A tyrosine on a short helix stands out from this site on the target, a DUF3219 domain-containing protein from Bacilli. The same helix carries a histidine and threonines, with aspartates clustered at one end and more tyrosines on a nearby strand and loops.

Target sequence: MEVVLNELKLDAQNVKEEIREDKGKIRKFIAFDFKVHSDDYHDVTTELYKNDFLVRVPERNLEFQAVIHNYSTSVTDLYVQDAVGDFKLELIEK

The binder is a helical minibinder of 94 residues, starting from this sequence: SEEEKRQQVIELLSRVLRAMMSILAERAEEEEGSEKGEEYKKQVKAYGETEGTLEGNSLKELIIFFAIAYDALALLSKEKAEEYLKEYEEIMNQ

Here is the predicted structure of the unmutated complex.
């Protein structure tokens, strides 16, 4: 499923949407997985550091402004040439 | 105190970003005139812009950013990444 963060297009898996409430304010939340080849890692990293995204999910007609809620990867050896990182990203509406 | 940790993490993250910029700048020089060399230059610029924004982040946000920076630096130099991780762990365990 396509998830777009600003101009960064991701082939996302396990896309989960939630509604979160904090003292009467309702915020959209999205969590998903995606794979990044080692050649693309720095482009993804520098985009994530912006920590300010227009999140779009065209298949679900979803669009909102978000910041990072949580981040993790599961790469057993980032030093291996042509390694693929499994990213887990959680975003929360501003 | 939590504010002392926040400042120490900012300083550490600044050093991590500069280490990445230094390595990427050397690679850009080695690849001068190529598409790959131009990508390295763009990555250096993006990390430099990121460094300028660190002060505006909460400790929670900086913890996430360190995890991102550690993964990115490990692709360039696992030895340096491991050194900075030790410093990070010392900060967080005080």
């Amino acid at each position: 499923m396509e998830v777009v963060l600003n101009e960064l297009k991701l082939d996302a898996q396990n896309v989960k949407e939630e509604i979160r409430e904090d003292k009467g304010k309702i915020r959209k939340f999205i969590a998903f997985d995606f794979k990044v080849h080692s050649d693309d890692y720095h482009d993804v990293t520098t985009e994530l550091y912006k920590n300010d995204f227009l999140v779009r999910v065209p298949e679900r007609n979803l669009e909102f402004q978000a910041v990072i809620h949580n981040y993790s990867t599961s790469v057993t050896d980032l030093y291996v040439q042509d390694a693929v990182g499994d990213f887990k990203l959680e975003l929360i509406e501003k | 105190s939590e504010e002392e940790k926040r400042q120490q993490v900012i300083e550490l993250l600044s050093r991590v970003l500069r280490a990445m910029m230094s390595i990427l700048a050397e690679r850009a020089e080695e690849e001068e005139g190529s598409e790959k060399g131009e990508e390295y230059k763009k990555q250096v610029k993006a990390y430099g812009e990121t460094e300028g924004t660190l002060e505006g982040n909460s400790l929670k946000e900086l913890i996430i950013f360190f995890a991102i920076a550690y993964d990115a630096l490990a692709l360039l130099s696992k030895e340096k990444a491991e050194e900075y991780l030790k410093e990070y762990e010392e900060i967080m365990n005080q």

Nothing here is measured: all structures and outcomes are computed. Each candidate mutates the best binder so far, called the reference, and is compared with it.

## Candidate 1: position 67

Can you tell me whether Ala67 to Phe improves the binder's affinity?

Result: No, predicted affinity is steady, and the reference stays. Ala67, on the binder's third helix, rests against target Tyr71. Phenylalanine only grazes that ring, so a larger side chain need not bring closer packing.

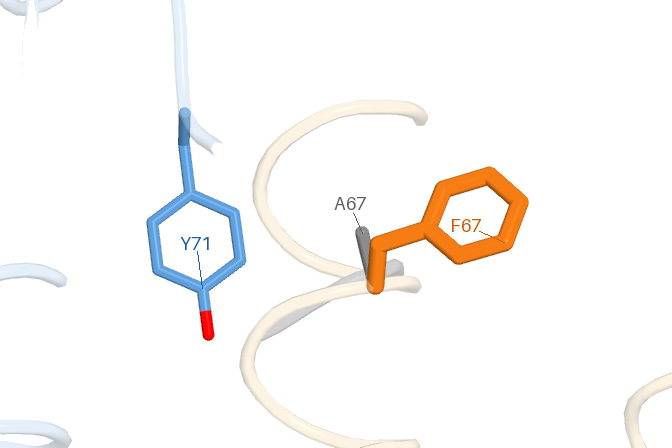
Ala67 to Phe beside target Tyr71, with the old side chain gray, the new one orange and the target blue. These views use one predicted model apiece and draw its polar contacts as dashes; the text goes by what most predictions agree on, which may be fewer bonds.

## Candidate 2: position 39

What is the net effect on binding of Glu39 to Arg?

Result: A net gain in predicted binding. Glu39, on the second helix, holds a negative charge near target Asp43. Arginine forms salt bridges with target Asp40 and Asp43 and a hydrogen bond to the backbone of target Asp39. Turning repulsion into attraction probably explains the gain, and Arg39 is carried forward.

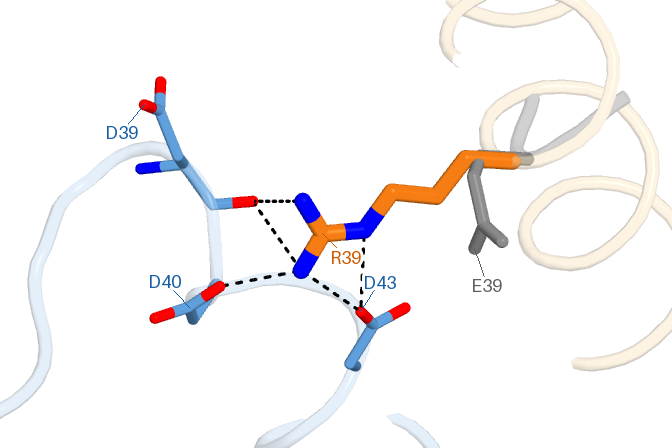
Glu39 to Arg with target Asp39, Asp40 and Asp43.

## Candidate 3: positions 47, 68 and 71

If we swap in Tyr47 to Trp, Ile68 to Val and Asp71 to Leu, does the binder hold on any differently?

Result: Yes, it is predicted to lose much of its hold, so the reference stays. In the reference, binder Tyr47 hydrogen-bonds to target His42 and Thr45, binder Ile68 nestles among target Thr45, Leu48, Tyr49 and Tyr71, and binder Asp71 hydrogen-bonds to target Tyr71 and Thr73. The mutant cannot be placed reliably on the target, so its contacts are unknown and no single mutation takes the blame.

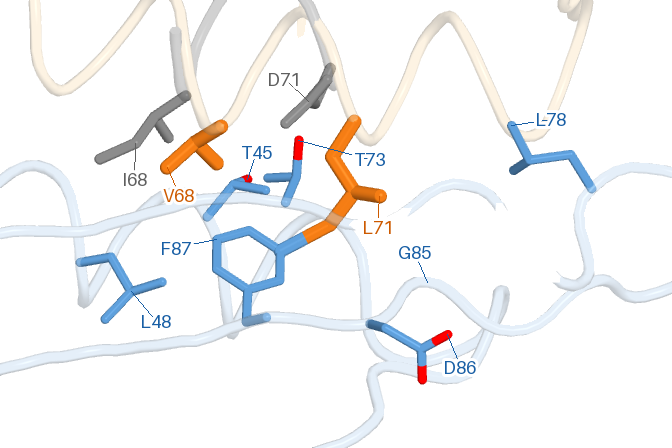
Asp71 to Leu and Ile68 to Val, with target residues including Thr45, Leu48, Thr73 and Leu78.

## Candidate 4: position 64

Would you say that Ile64 to Asp improves affinity?

Result: No, predicted affinity drops, and we keep isoleucine. From the third helix, it lies against Ile68 on the target's strand, whereas aspartate merely brushes target residues 68 to 71. The likely cost is trading a hydrophobic contact for a charge with no firm partner.

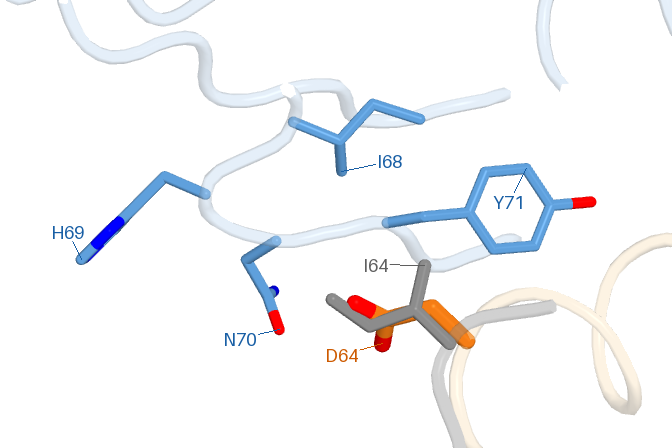
Ile64 to Asp with target Ile68, His69, Asn70 and Tyr71.

## Candidate 5: position 57

On balance, what does Asn57 to Arg do to binding?

Result: It brings a predicted gain and joins the reference. Asn57 sits in a binder loop with no lasting target contact. Arginine, presumably through its longer reach, hydrogen-bonds to the backbone of target Tyr49 and Lys50. Binder Glu61 also gains a hydrogen bond to target Asn51.

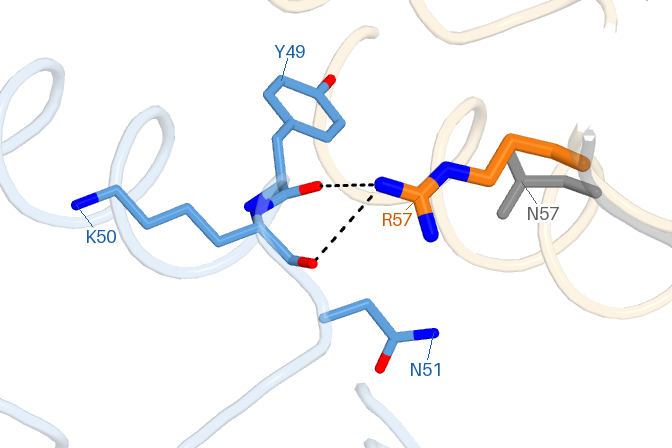
Asn57 to Arg with target Tyr49, Lys50 and Asn51.

## Candidate 6: positions 43 and 76

With Gln43 to Trp and Leu76 to Gln, does the binder's grip change?

Result: Yes, it is predicted to hold on better, and both mutations are kept. On the second helix, Trp43 retains glutamine's contact with target His42 and hydrogen bond to target Asp43, while adding packing against that aspartate. On the third, Gln76 touches target His42 as leucine does, but also hydrogen-bonds to it. Binder Met20 now meets this histidine too, although Arg57 loses its bonds to the target backbone. Either mutation, or both, may supply the gain.

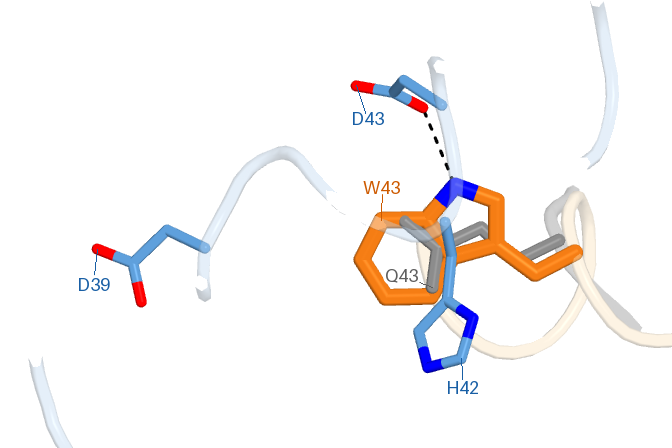
Gln43 to Trp with target Asp39, His42 and Asp43.

## Candidate 7: positions 39, 43 and 65

Can you tell me whether Arg39 to Tyr, Trp43 to His and Phe65 to Leu together improve affinity?

Result: No, predicted affinity drops sharply, and none is kept. Binder Tyr39 reaches target Asp39 and His42 but cannot form arginine's salt bridges. His43 preserves tryptophan's kinds of contact. Leu65 still touches target Tyr49, but loses the backbone hydrogen bond to it and the contact with target Asn51. The missing salt bridges are a plausible cause, though not an isolated one.

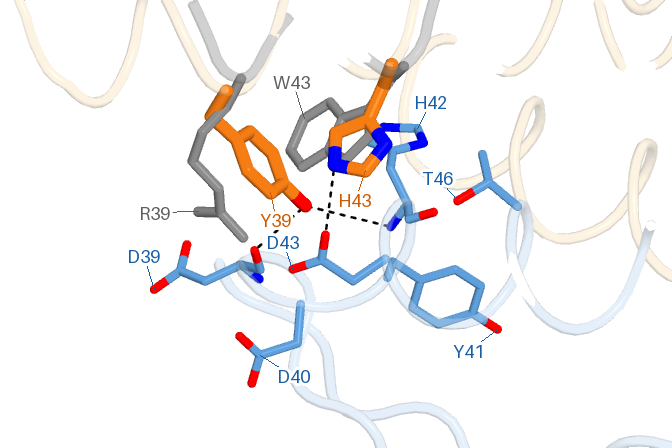
Arg39 to Tyr and Trp43 to His, with target residues including Asp39, Asp40, His42 and Asp43.

## Candidate 8: positions 43 and 72

What is the net effect of Trp43 to Tyr with Ala72 to Thr?

Result: No net effect on predicted binding, so the reference stands. Tyrosine, like tryptophan, lies against target His42 and Asp43 and hydrogen-bonds to the latter. Threonine, like alanine, only skims the target from the third helix. A few neighbouring contacts lapse, including binder Gln76's hydrogen bond to target His42, without evident cost.

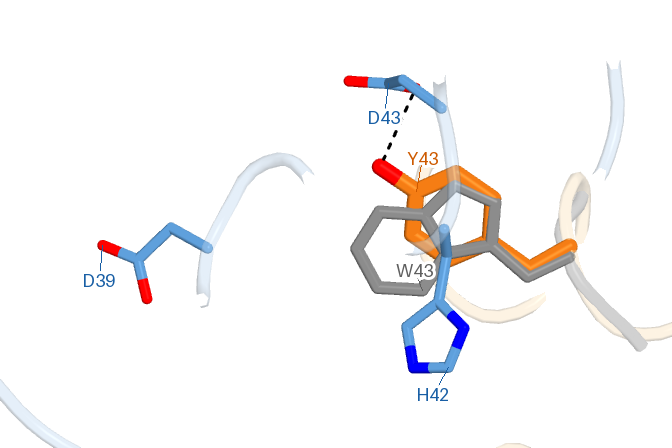
Trp43 to Tyr with target Asp39, His42 and Asp43.

## Candidate 9: position 17

If we change Leu17 to Phe, does the binder hold on any differently?

Result: Not really; the predicted hold is as before, and leucine stays. Either side chain leans on target Tyr49 from the first helix. Binder Arg57 regains a hydrogen bond to that tyrosine's backbone while binder Phe65 loses its bond to the same residue, perhaps an even trade.

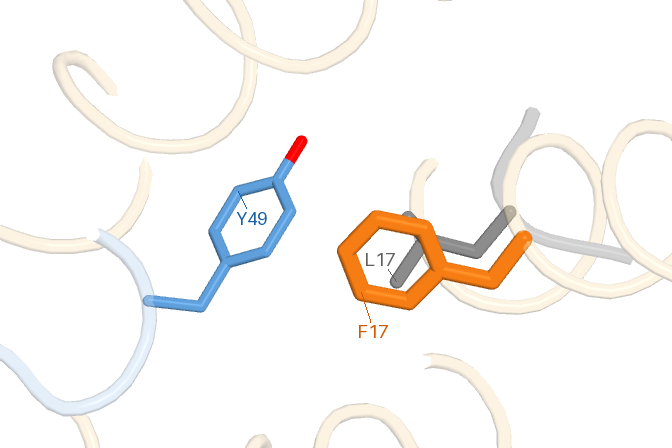
Leu17 to Phe beside target Tyr49.

## Candidate 10: position 65

Do you expect Phe65 to Leu, on its own, to improve affinity?

Result: No, predicted affinity drops, and the reference is unchanged. This third-helix position keeps its packing and backbone hydrogen bond with target Tyr49, but leucine no longer reaches target Asn51. That loss may explain the drop, which comes even though binder Arg57 regains a bond to the target backbone.

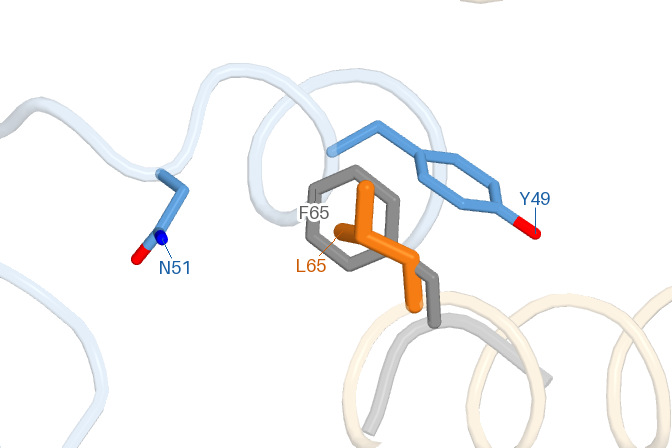
Phe65 to Leu with target Tyr49 and Asn51.

## Candidate 11: positions 43 and 60

Where does binding end up after Trp43 to Tyr and Lys60 to Glu?

Result: Predicted binding is about level, and neither mutation is kept. Tyrosine again reproduces tryptophan's contacts. Lys60, on the third helix, hardly reaches target His69, and glutamate finds no stable partner, which suggests that this position is too peripheral for its charge to matter much.

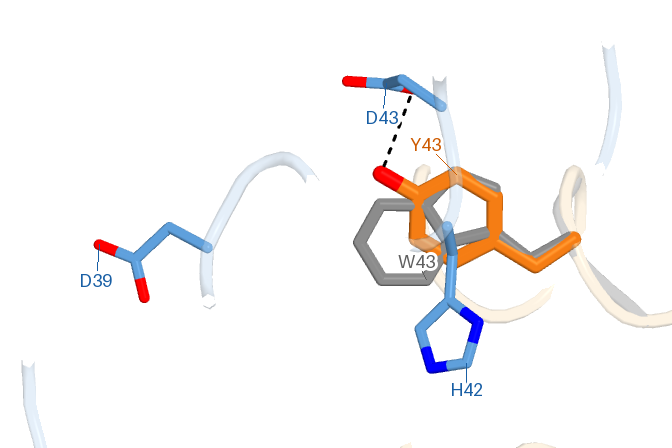
Trp43 to Tyr beside target Asp39, His42 and Asp43.

## Candidate 12: positions 17, 24 and 65

If we combine Leu17 to Phe, Leu24 to Phe and Phe65 to Leu, does the hold change?

Result: Yes, the binder is predicted to hold on better, and all three enter the reference. Phe17 and Leu65 both meet target Tyr49, while Phe24, on the first helix, takes over leucine's contact with target His42. Binder Tyr47 and Arg57 gain hydrogen bonds to target Tyr49 as binder positions 65 and 69 lose theirs.

Recall that Leu17 to Phe alone is neutral and Phe65 to Leu alone is harmful. The gain may therefore come from Phe24, which is never tried alone, or from the way the three fit together.

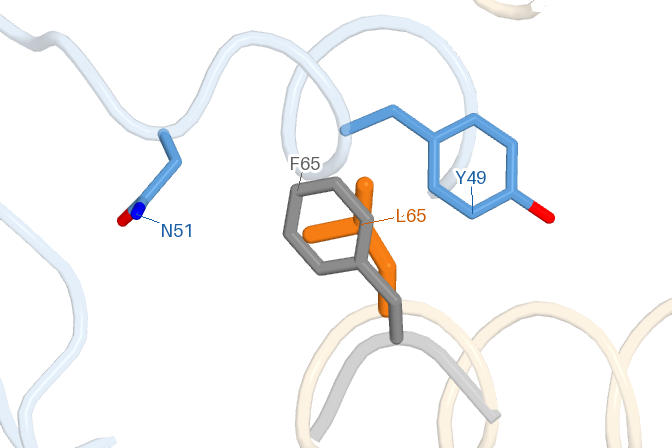
Phe65 to Leu beside target Tyr49 and Asn51.

## Candidate 13: positions 24 and 69

Would you say that Phe24 to Glu with Ala69 to Met improves affinity?

Result: No, predicted affinity falls steeply, and both are set aside. Glu24 replaces ring packing against target His42 with a hydrogen bond, and Met69 puts more bulk where alanine already touches target Tyr49. Binder Lys42 loses its salt bridge with target Asp43, and binder Tyr47 its bond to target Tyr49. A partly buried charge or crowding could each be responsible.

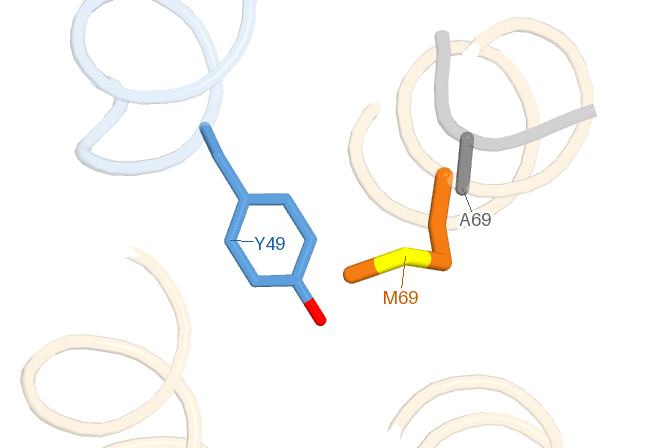
Ala69 to Met beside target Tyr49.

## Candidate 14: position 72

What is the net effect on binding of Ala72 to Lys?

Result: A large net loss in predicted binding, so alanine stays. Alanine sits against target Tyr41. Lysine also reaches target His42, Thr45 and Phe87 and hydrogen-bonds to target Tyr71, but binder Glu61, Ala67 and Leu75 each give up packing. Forcing a long, charged side chain into a tight space probably costs more than its new contacts return.

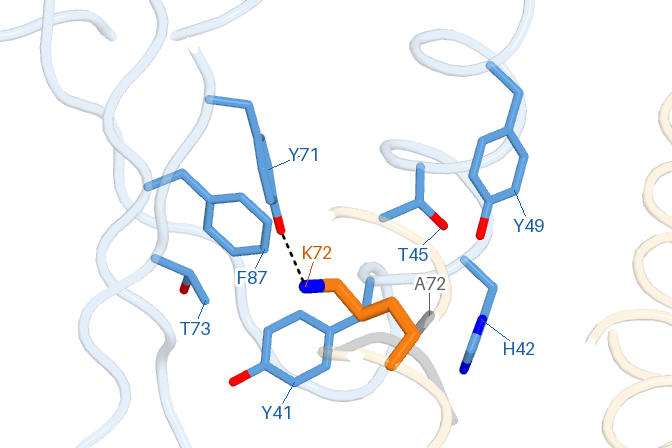
Ala72 to Lys, with target residues including Tyr41, His42, Thr45, Tyr71 and Phe87.

## Candidate 15: position 68

If we change the binder's Ile68 to Phe, does it grip any differently?

Result: Yes, its predicted grip is far weaker, and we keep isoleucine. That side chain fits among target Thr45, Tyr49 and Tyr71. Phenylalanine keeps the tyrosines but leaves Thr45 for target Leu48 and Ile68, while binder Tyr47 loses its hydrogen bonds to target Thr45 and Tyr49. The ring seems to unsettle the centre of the interface.

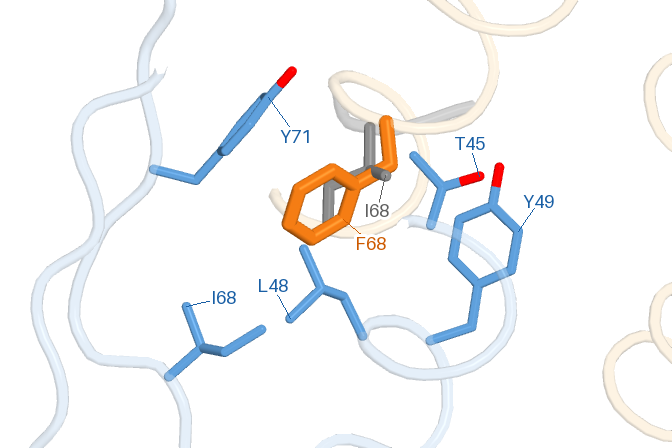
Binder Ile68 to Phe with target Thr45, Leu48, Tyr49, Ile68 and Tyr71.

## Candidate 16: positions 43 and 72

Can you tell me whether Trp43 to Asn with Ala72 to Ser improves affinity?

Result: No, predicted affinity drops, and the reference stands. Asn43 makes only glancing contact and lacks the hydrogen bond to target Asp43, which also loses its salt bridge with binder Lys42. Ser72 trades packing against target Tyr41 for hydrogen bonds to target Thr45 and Tyr49, while binder Tyr47 loses its bond to that threonine. Removing the aromatic ring may matter, but serine could share the blame.

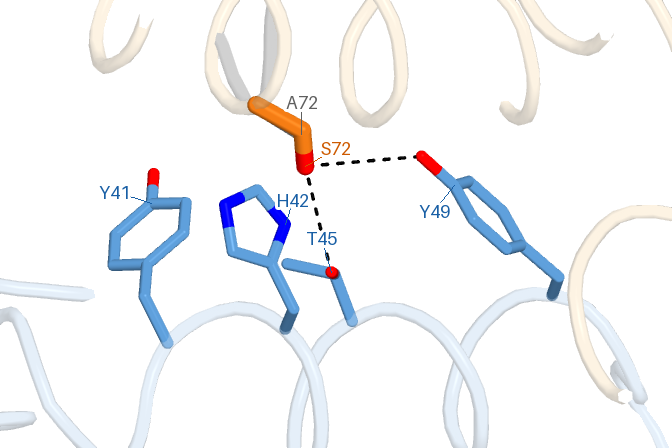
Ala72 to Ser with target Tyr41, His42, Thr45 and Tyr49.

## What this target wants

Candidate 12 is the best overall, with far better predicted binding than the start. It carries Leu17 to Phe, Leu24 to Phe, Glu39 to Arg, Gln43 to Trp, Asn57 to Arg, Phe65 to Leu and Leu76 to Gln.

Final sequence: SEEEKRQQVIELLSRVFRAMMSIFAERAEEEEGSEKGERYKKWVKAYGETEGTLEGRSLKELIILFAIAYDALALQSKEKAEEYLKEYEEIMNQ

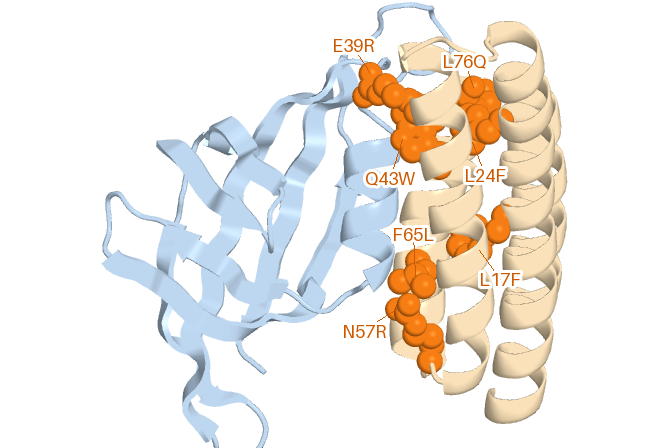
The final complex, with the target pale blue, the binder pale orange and side chains that differ from the start as orange spheres.

At the edges, the predictions favor arginine at binder position 39, facing the target's aspartates, and at 57, within reach of the target backbone at Tyr49. Around target His42, they favor rings and hydrogen-bonding partners: binder Phe24, Trp or Tyr at 43, and Gln76, though each is judged only alongside other mutations. Against target Tyr49, they favor hydrophobic side chains at binder positions 17 and 65, with leucine at 65 preferred only in company with Phe17 and Phe24.

At the centre, they favor keeping binder Ile64 and Ile68 for packing, and a small residue at 72. Evidence from combined mutations also supports keeping binder Ala69 and the hydrogen-bonding Tyr47 and Asp71. They argue against acidic side chains at binder positions 39 and 64, and possibly 24, and against phenylalanine at 68 or lysine at 72, where a snug fit appears to count for more than extra contact.